# Nanobody recognition of a helical site on beta-galactosidase

The target was beta-galactosidase, represented by a short sequence that may be only part of the protein. The binder was a 121-residue nanobody.

Target sequence: MAKMSAKEMSLRAIELYYEGKHDELETILDALRERAPKTHRRTVEHLDSIIHDNAMLDVIGEIELW

Starting nanobody: QVQLVESGGGLVQAGGSLRLSCAASGFTSPPLETRWYRQAPGKEREWVAAISSFSGRTYYADSVKGRFTISRDNAKNTVYLQMNSLKPEDTAVYYCNVLEGLPGGLFTEYWGQGTQVTVSA

Here is the predicted structure of the unmutated complex.
Amino acid sequence: MAKMSAKEMSLRAIELYYEGKHDELETILDALRERAPKTHRRTVEHLDSIIHDNAMLDVIGEIELW
Amino acid sequence: QVQLVESGGGLVQAGGSLRLSCAASGFTSPPLETRWYRQAPGKEREWVAAISSFSGRTYYADSVKGRFTISRDNAKNTVYLQMNSLKPEDTAVYYCNVLEGLPGGLFTEYWGQGTQVTVSA
């Protein structure tokens, strides 16, 4: 079987996040960090951006000042 | 049972420093983001700082940027807020807040009971 590419691993990580499979997410991120550090960095920055933006939208929505 | 315990609050003179701790336990999955909020008497609760779990990126409200530092010790499951150059305006109850992930990109929030910080002139 062919190995997953770094890009495929990054896409799988995003899927695992949305599926709520955090143990598998940690595993694939660890493998990605070892194999393709630049792709790993972009992937974790993307995940953090999604999470932080959603968290800040929730805070703004609770206040309803706008 | 998820528990968040804040500590390190107290009374300090303006210009002083304090370090707050938020010790977490009981999570079934790792936190997505840990945040500090504060609420002064007669004011709405406001967001202060955040630290992301995947990259460790930190975020700050403009009012504390350059004076406060959020950090994490993963071995102790503890997040810290180092507060330097404290001002009377920083007087508030400080709350730790943690996001735990759910499917669909959703999350559950957990709150600590808070720790009082009082900065005298």

The site was almost entirely helical. It combined hydrophobic target side chains (L25, L29, V44, L47, I51) with aromatic and polar ones (Y17, Y18, H22, H52, N54) and the acids D48 and D58. Numbering is sequential along each chain, with no antibody scheme. Residues belong to the nanobody unless identified as the target's.

All structures and effects described here came from computation, and none was measured in an experiment. Each mutant was built on, and compared with, the reference: the best design up to that point, initially the starting nanobody.

## 1. S29G

S29, in CDR1, rested against target H22. Removing its side chain left the rank essentially unchanged, and the reference was kept. The glycine made no stable contact, but neighboring P30 now lay against target H22, which may have compensated.

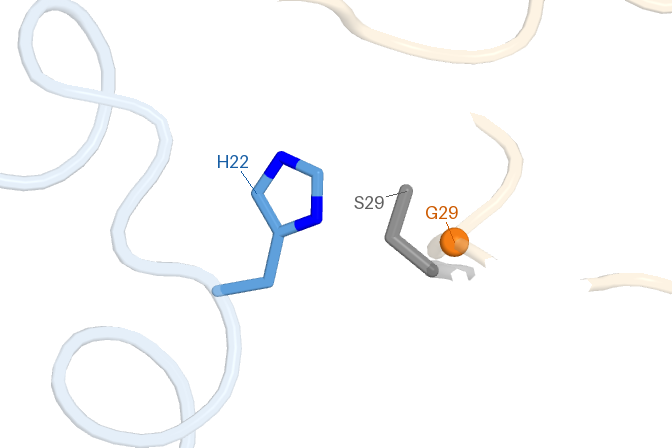
S29G near target H22, with the old side chain gray, the new one orange and target residues blue, as in all the close-ups. These views use one predicted model apiece and draw its polar contacts as dashes; the discussion ignores those that don't recur across predictions.

## 2. S29Q+S52R+F107W

Three side chains were enlarged: S29 at target H22, S52 of CDR2 at target D48, and F107 of CDR3 at target N54 and A55. The combination was computed to be highly unfavorable, and no reliable binding geometry emerged. Arginine might seem a natural partner for an aspartate, but it may have been too long for a space that held serine. Either of the other swaps could also have been responsible.

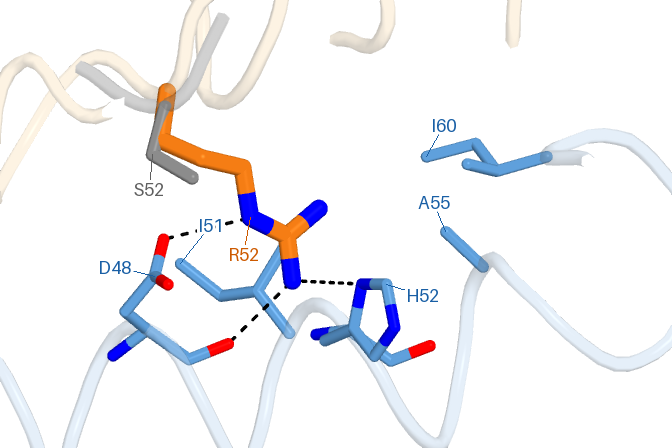
S52R with target D48, I51, H52, A55 and I60.

## 3. S52T+F54Y+L99P

S52 lay against target D48, while L99 of CDR3 only grazed target A55. F54 of CDR2 sat among target L25, L29, V44, L47, D48 and I51, and its backbone hydrogen-bonded to that aspartate.

The mutant ranked far lower and could not be placed on the target with confidence. Threonine may have crowded the backbone, tyrosine may have buried a hydroxyl in a nonpolar pocket, or proline may have distorted CDR3. These possibilities were not separated.

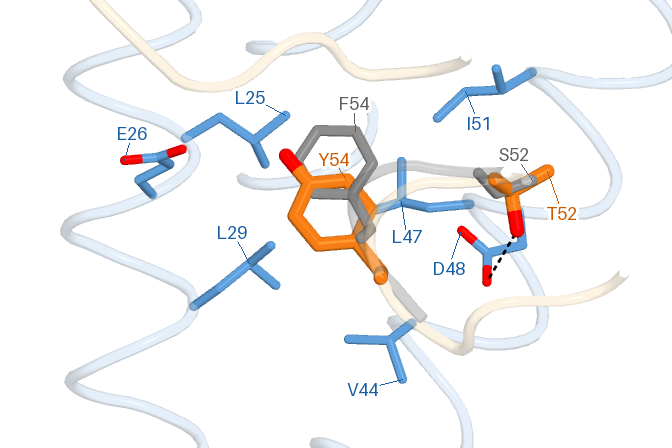
F54Y and S52T with target L25, E26, L29, V44, L47, D48 and I51.

## 4. L32Y+G101L+E109S

L32 of CDR1 was nestled against target Y17 and I51. In CDR3, G101 brushed target H22, and E109 lay near the like charges of target D58 and E62. This mutant ranked much lower, with no dependable model of the complex. Removing an acid should have eased repulsion, but any such benefit was apparently outweighed, perhaps by the added bulk at 32 and 101.

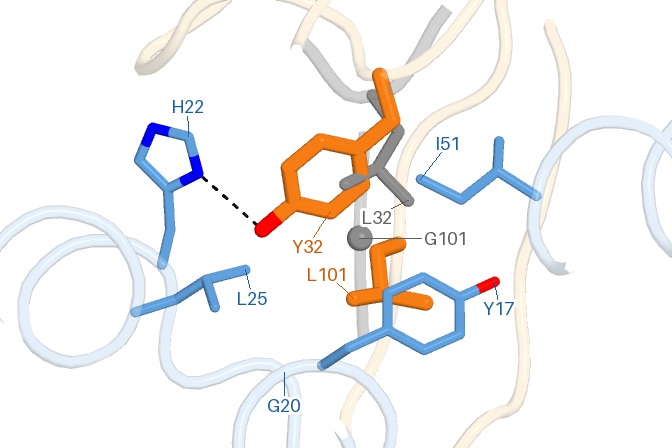
L32Y and G101L with target Y17, G20, H22, L25 and I51.

## 5. S29G+P30I+L106Y

S29 touched target H22, whereas P30 and the CDR3 residue L106 had no stable partners. Together the swaps were computed to be unfavorable.

I30 reached target H22 and E26, while G29 and Y106 made no lasting contact. CDR3 fared poorly: F107 gained target Y17 but lost target N54, P103 left target E19, and G104 lost its backbone hydrogen bond to target Y18. Since S29G alone had been neutral, a CDR3 disturbance from one of the other swaps was a plausible cause.

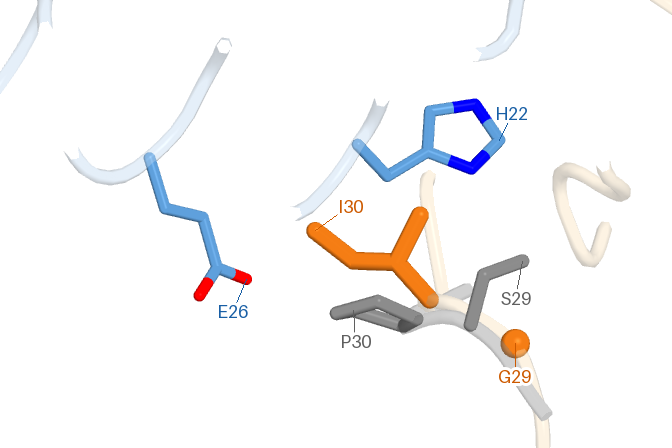
P30I and S29G with target H22 and E26.

## 6. L32F+G56Y+G105L

L32 contacted target Y17 and I51. G56 of CDR2 skimmed target D48, and G105 of CDR3 skimmed target Y17, Y18 and N54. The rank fell steeply, and the binding mode became uncertain. Glycine permits tight turns and close approach, so replacing two may have deformed the loops, although the larger ring at 32 was also suspect.

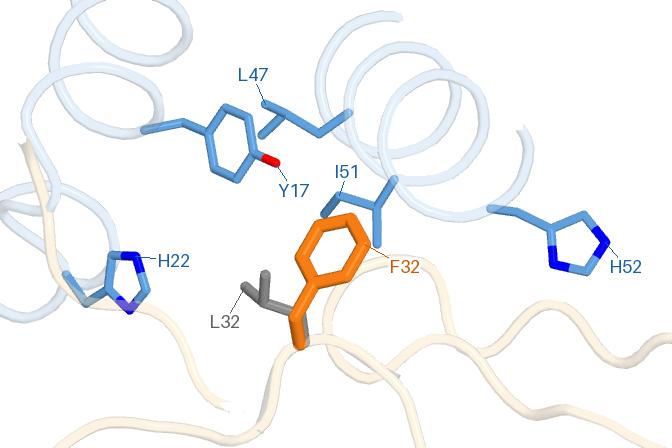
L32F, laid onto the earlier design's pose, with target Y17, H22, L47, I51 and H52.

## 7. F54K+Y59L

F54 filled the hydrophobic pocket around target L25, L29, V44, L47 and I51, and Y59 of CDR2 leaned on target H52. The pair of swaps ranked lower and yielded no trustworthy complex. A charged amine is costly to bury among aliphatic groups, and leucine lacks a flat face to offer histidine. Either could have contributed.

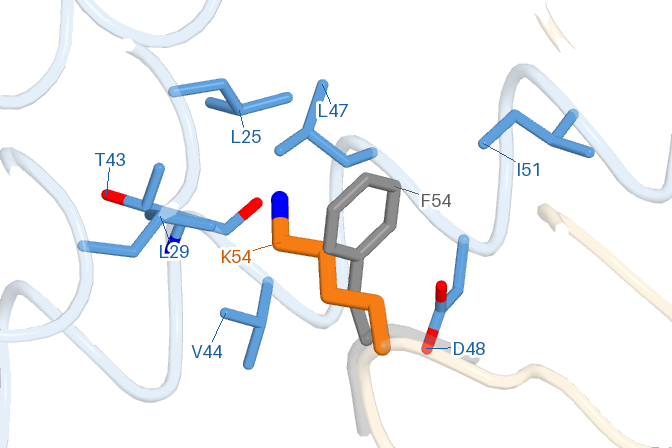
F54K, laid onto the earlier design's pose, with target L25, L29, T43, V44, L47, D48 and I51.

## 8. S52G

The side chain of S52 pressed against target D48. Its removal was computed to be strongly favorable, and this mutant became the reference.

G52 itself scarcely touched the aspartate, but the S53 backbone now hydrogen-bonded to it. Framework residue W47 gained target H52, and P30 gained target H22. F54 stopped packing against target D48 but kept its backbone bond, and P103 lost its packing with target E19.

The serine had probably kept CDR2 from settling around the aspartate. That reading also fitted the poor ranks of the mutants with arginine or threonine here.

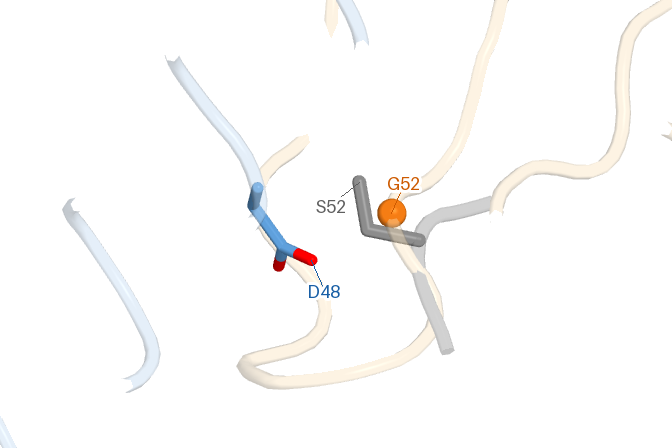
S52G beside target D48.

## 9. P31I+L32K+F107S

In the new reference, P31 of CDR1 had no stable contact, L32 met target Y17 and I51, and F107 covered target N54, A55 and D58. The mutant ranked lower.

K32 kept both of the leucine's partners and hydrogen-bonded to target Y17, which F54 also reached. However, neither I31 nor S107 engaged the target, S29 left target H22, and G104 lost its backbone bond to target Y18. The new hydrogen bond apparently did not make up for these losses, though no single swap could be blamed.

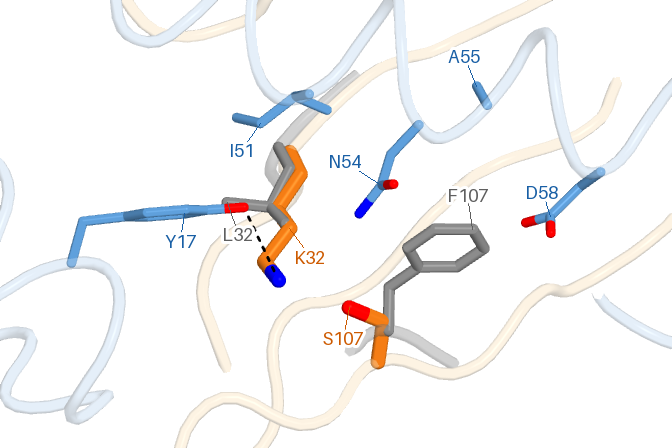
L32K and F107S with target Y17, I51, N54, A55 and D58.

## 10. E33F+F54I+Y59V

E33 of CDR1 hydrogen-bonded to target H52 and packed against it, Y59 touched the same histidine, and F54 occupied the hydrophobic pocket. The swaps were computed to be very unfavorable, leaving the nanobody without a well-defined position. All three new residues were hydrophobic, but the histidine lost a polar partner, and branched aliphatic groups probably could not reproduce the fit of the rings.

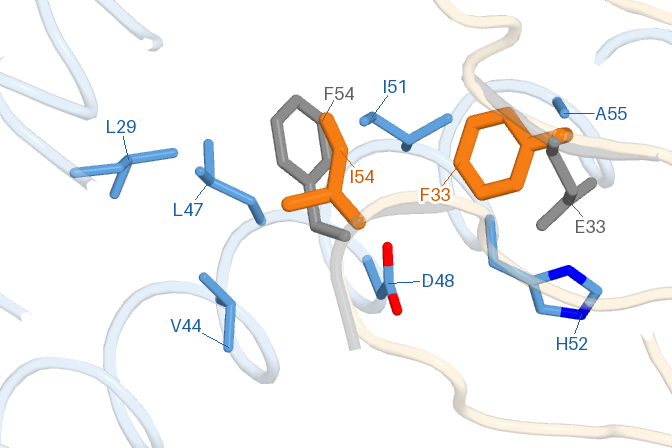
F54I and E33F, laid onto the earlier design's pose, with target L29, V44, L47, D48, I51, H52 and A55.

## 11. P31I+P103Y

P31 had no lasting partner, and P103 of CDR3 lightly touched target Y18, E19 and G20. Replacing both prolines was computed to be favorable, and the mutant became the reference.

The new side chains made much the same contacts as the old. Elsewhere, the L102 backbone gained a hydrogen bond to target H22, while S29 lost that histidine and F107 lost target D58. The contacts did not clearly explain the gain. Greater backbone freedom in one or both loops was a possibility.

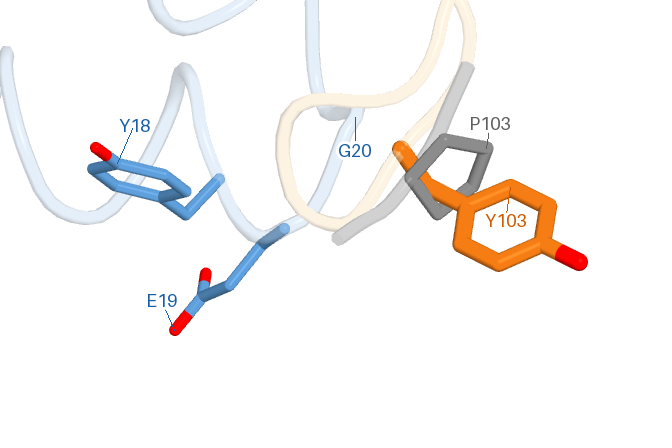
P103Y with target Y18, E19 and G20.

## 12. Y59K

Y59 lay against target H52. With this single swap the mutant ranked far lower, and no credible arrangement of the two chains was found. The aromatic face was probably important for seating the histidine, a role that a flexible, charged chain would fill poorly. The earlier leucine and valine swaps here were consistent with this.

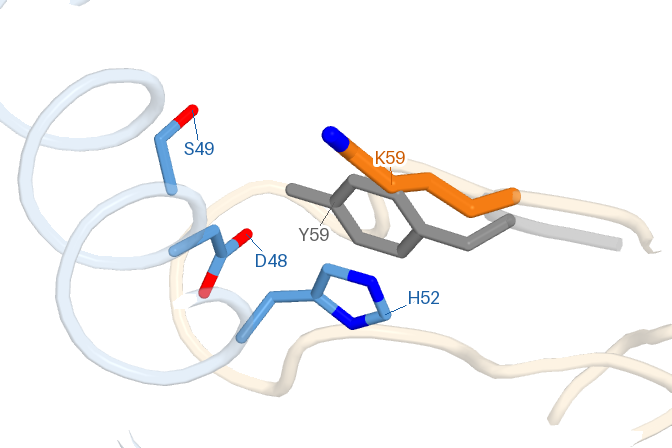
Y59K with target D48, S49 and H52.

## 13. P30I+A50G+F107Y

P30 contacted target H22, A50 of CDR2 grazed target H52, and F107 rested on target A55. This mutant ranked higher and was carried forward as the reference.

Y107 stayed on target A55 and added a hydrogen bond to target D58. I30 maintained the contact with target H22, to which S29 now hydrogen-bonded, and G50 had no stable partner. A hydroxyl that reached an acid without sacrificing ring packing was an attractive explanation, but the swaps were not tested separately. P30I had also appeared in a lower-ranking mutant, so its own value remained unclear.

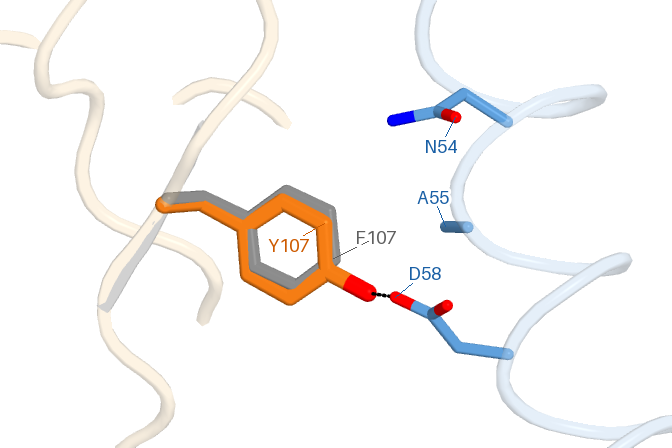
F107Y with target N54, A55 and D58.

## 14. L32N+Y59H

L32 bridged target Y17 and I51, and Y59 flanked target H52. The rank dropped sharply.

N32 retained target I51 but lost target Y17. H59 still packed against target H52 and even hydrogen-bonded to it. As in mutant 9, an extra hydrogen bond did not ensure a higher rank. Reduced nonpolar surface at one or both positions was the likely cost.

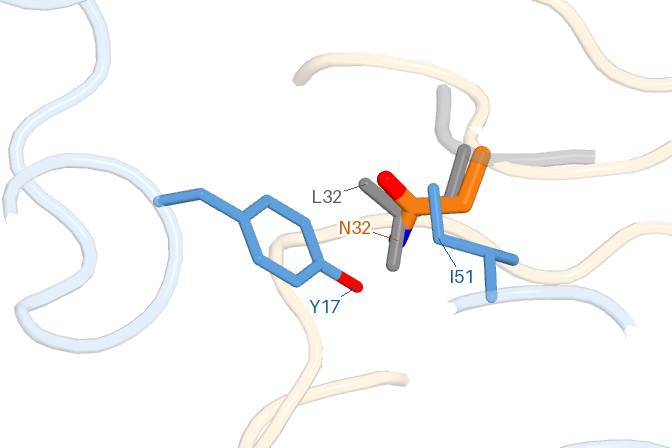
L32N with target Y17 and I51.

## 15. R57K

R57 of CDR2 had only marginal contact with target E45, D48 and S49. Lysine was computed to be about neutral, and the reference stood. The K57 backbone hydrogen-bonded to target D48 to no evident advantage. The swap preserved the positive charge at a peripheral position, which probably explained the tolerance.

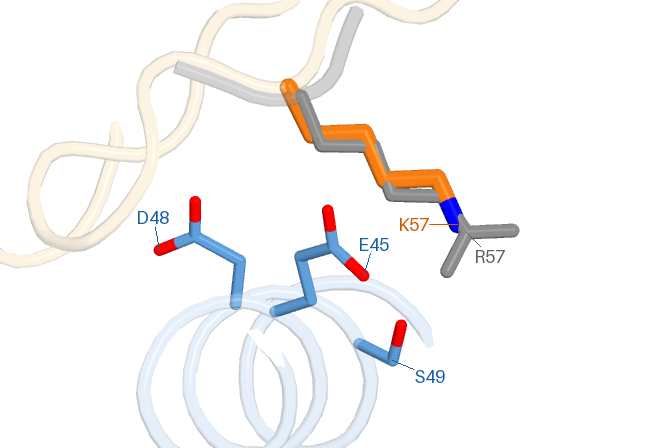
R57K with target E45, D48 and S49.

## 16. L102V

L102 of CDR3 hydrogen-bonded to target H22 through its backbone. The mutant ranked level with the reference and was not adopted. V102 only brushed target G20 and H22, and the bond was no longer seen, suggesting that neither it nor the leucine side chain was essential.

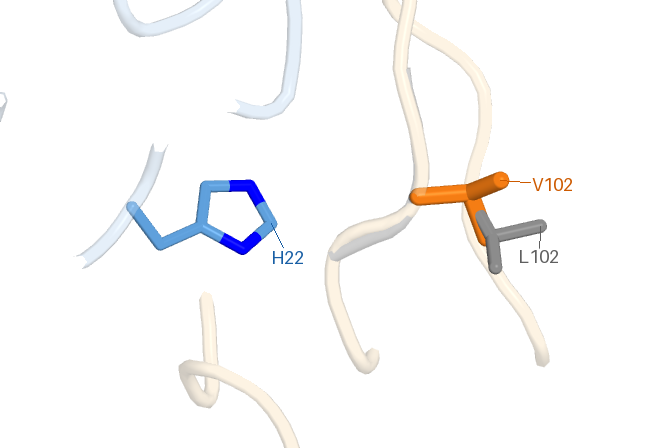
L102V beside target H22.

## What the target wants from a binder

The best design was mutant 13, carrying P30I+P31I+A50G+S52G+P103Y+F107Y. It ranked far higher than the starting nanobody, and its interface was predicted with confidence.

Final nanobody: QVQLVESGGGLVQAGGSLRLSCAASGFTSIILETRWYRQAPGKEREWVAGIGSFSGRTYYADSVKGRFTISRDNAKNTVYLQMNSLKPEDTAVYYCNVLEGLYGGLYTEYWGQGTQVTVSA

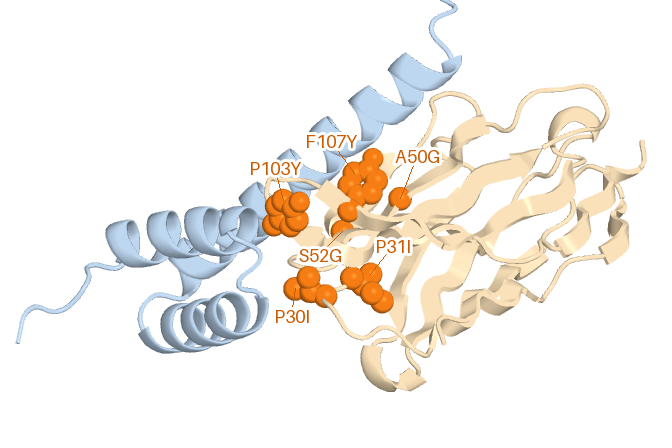
The whole final complex, with the target pale blue, the nanobody pale orange and side chains that differ from the start as orange spheres.

The predictions favored a CDR2 fitted closely around target D48. Glycine at 52 gave the clearest gain from a single swap. In the final model, the backbone from S53 to G56 and the S55 hydroxyl supplied hydrogen bonds to the aspartate, while F54 filled the adjacent hydrophobic pocket.

They also favored tyrosine at 59, which surrounded target H52 together with E33 and W47, and leucine at 32 against target Y17 and I51. At the edges, S29 and I30 met target H22, the backbones of G104 and G105 bonded to target Y18 and N54, and Y107 combined packing on target A55 with a hydrogen bond to target D58. Conservative swaps were tolerated at 57 and 102.

The predictions argued against a side chain at 52 and against lysine at 59. They also disfavored replacing L32, E33 or F54, adding bulk at the loop glycines, and shrinking residue 107, although that evidence came only from combined swaps. Overall, the higher-ranking designs preserved the central hydrophobic and aromatic packing and added hydrogen bonds around it.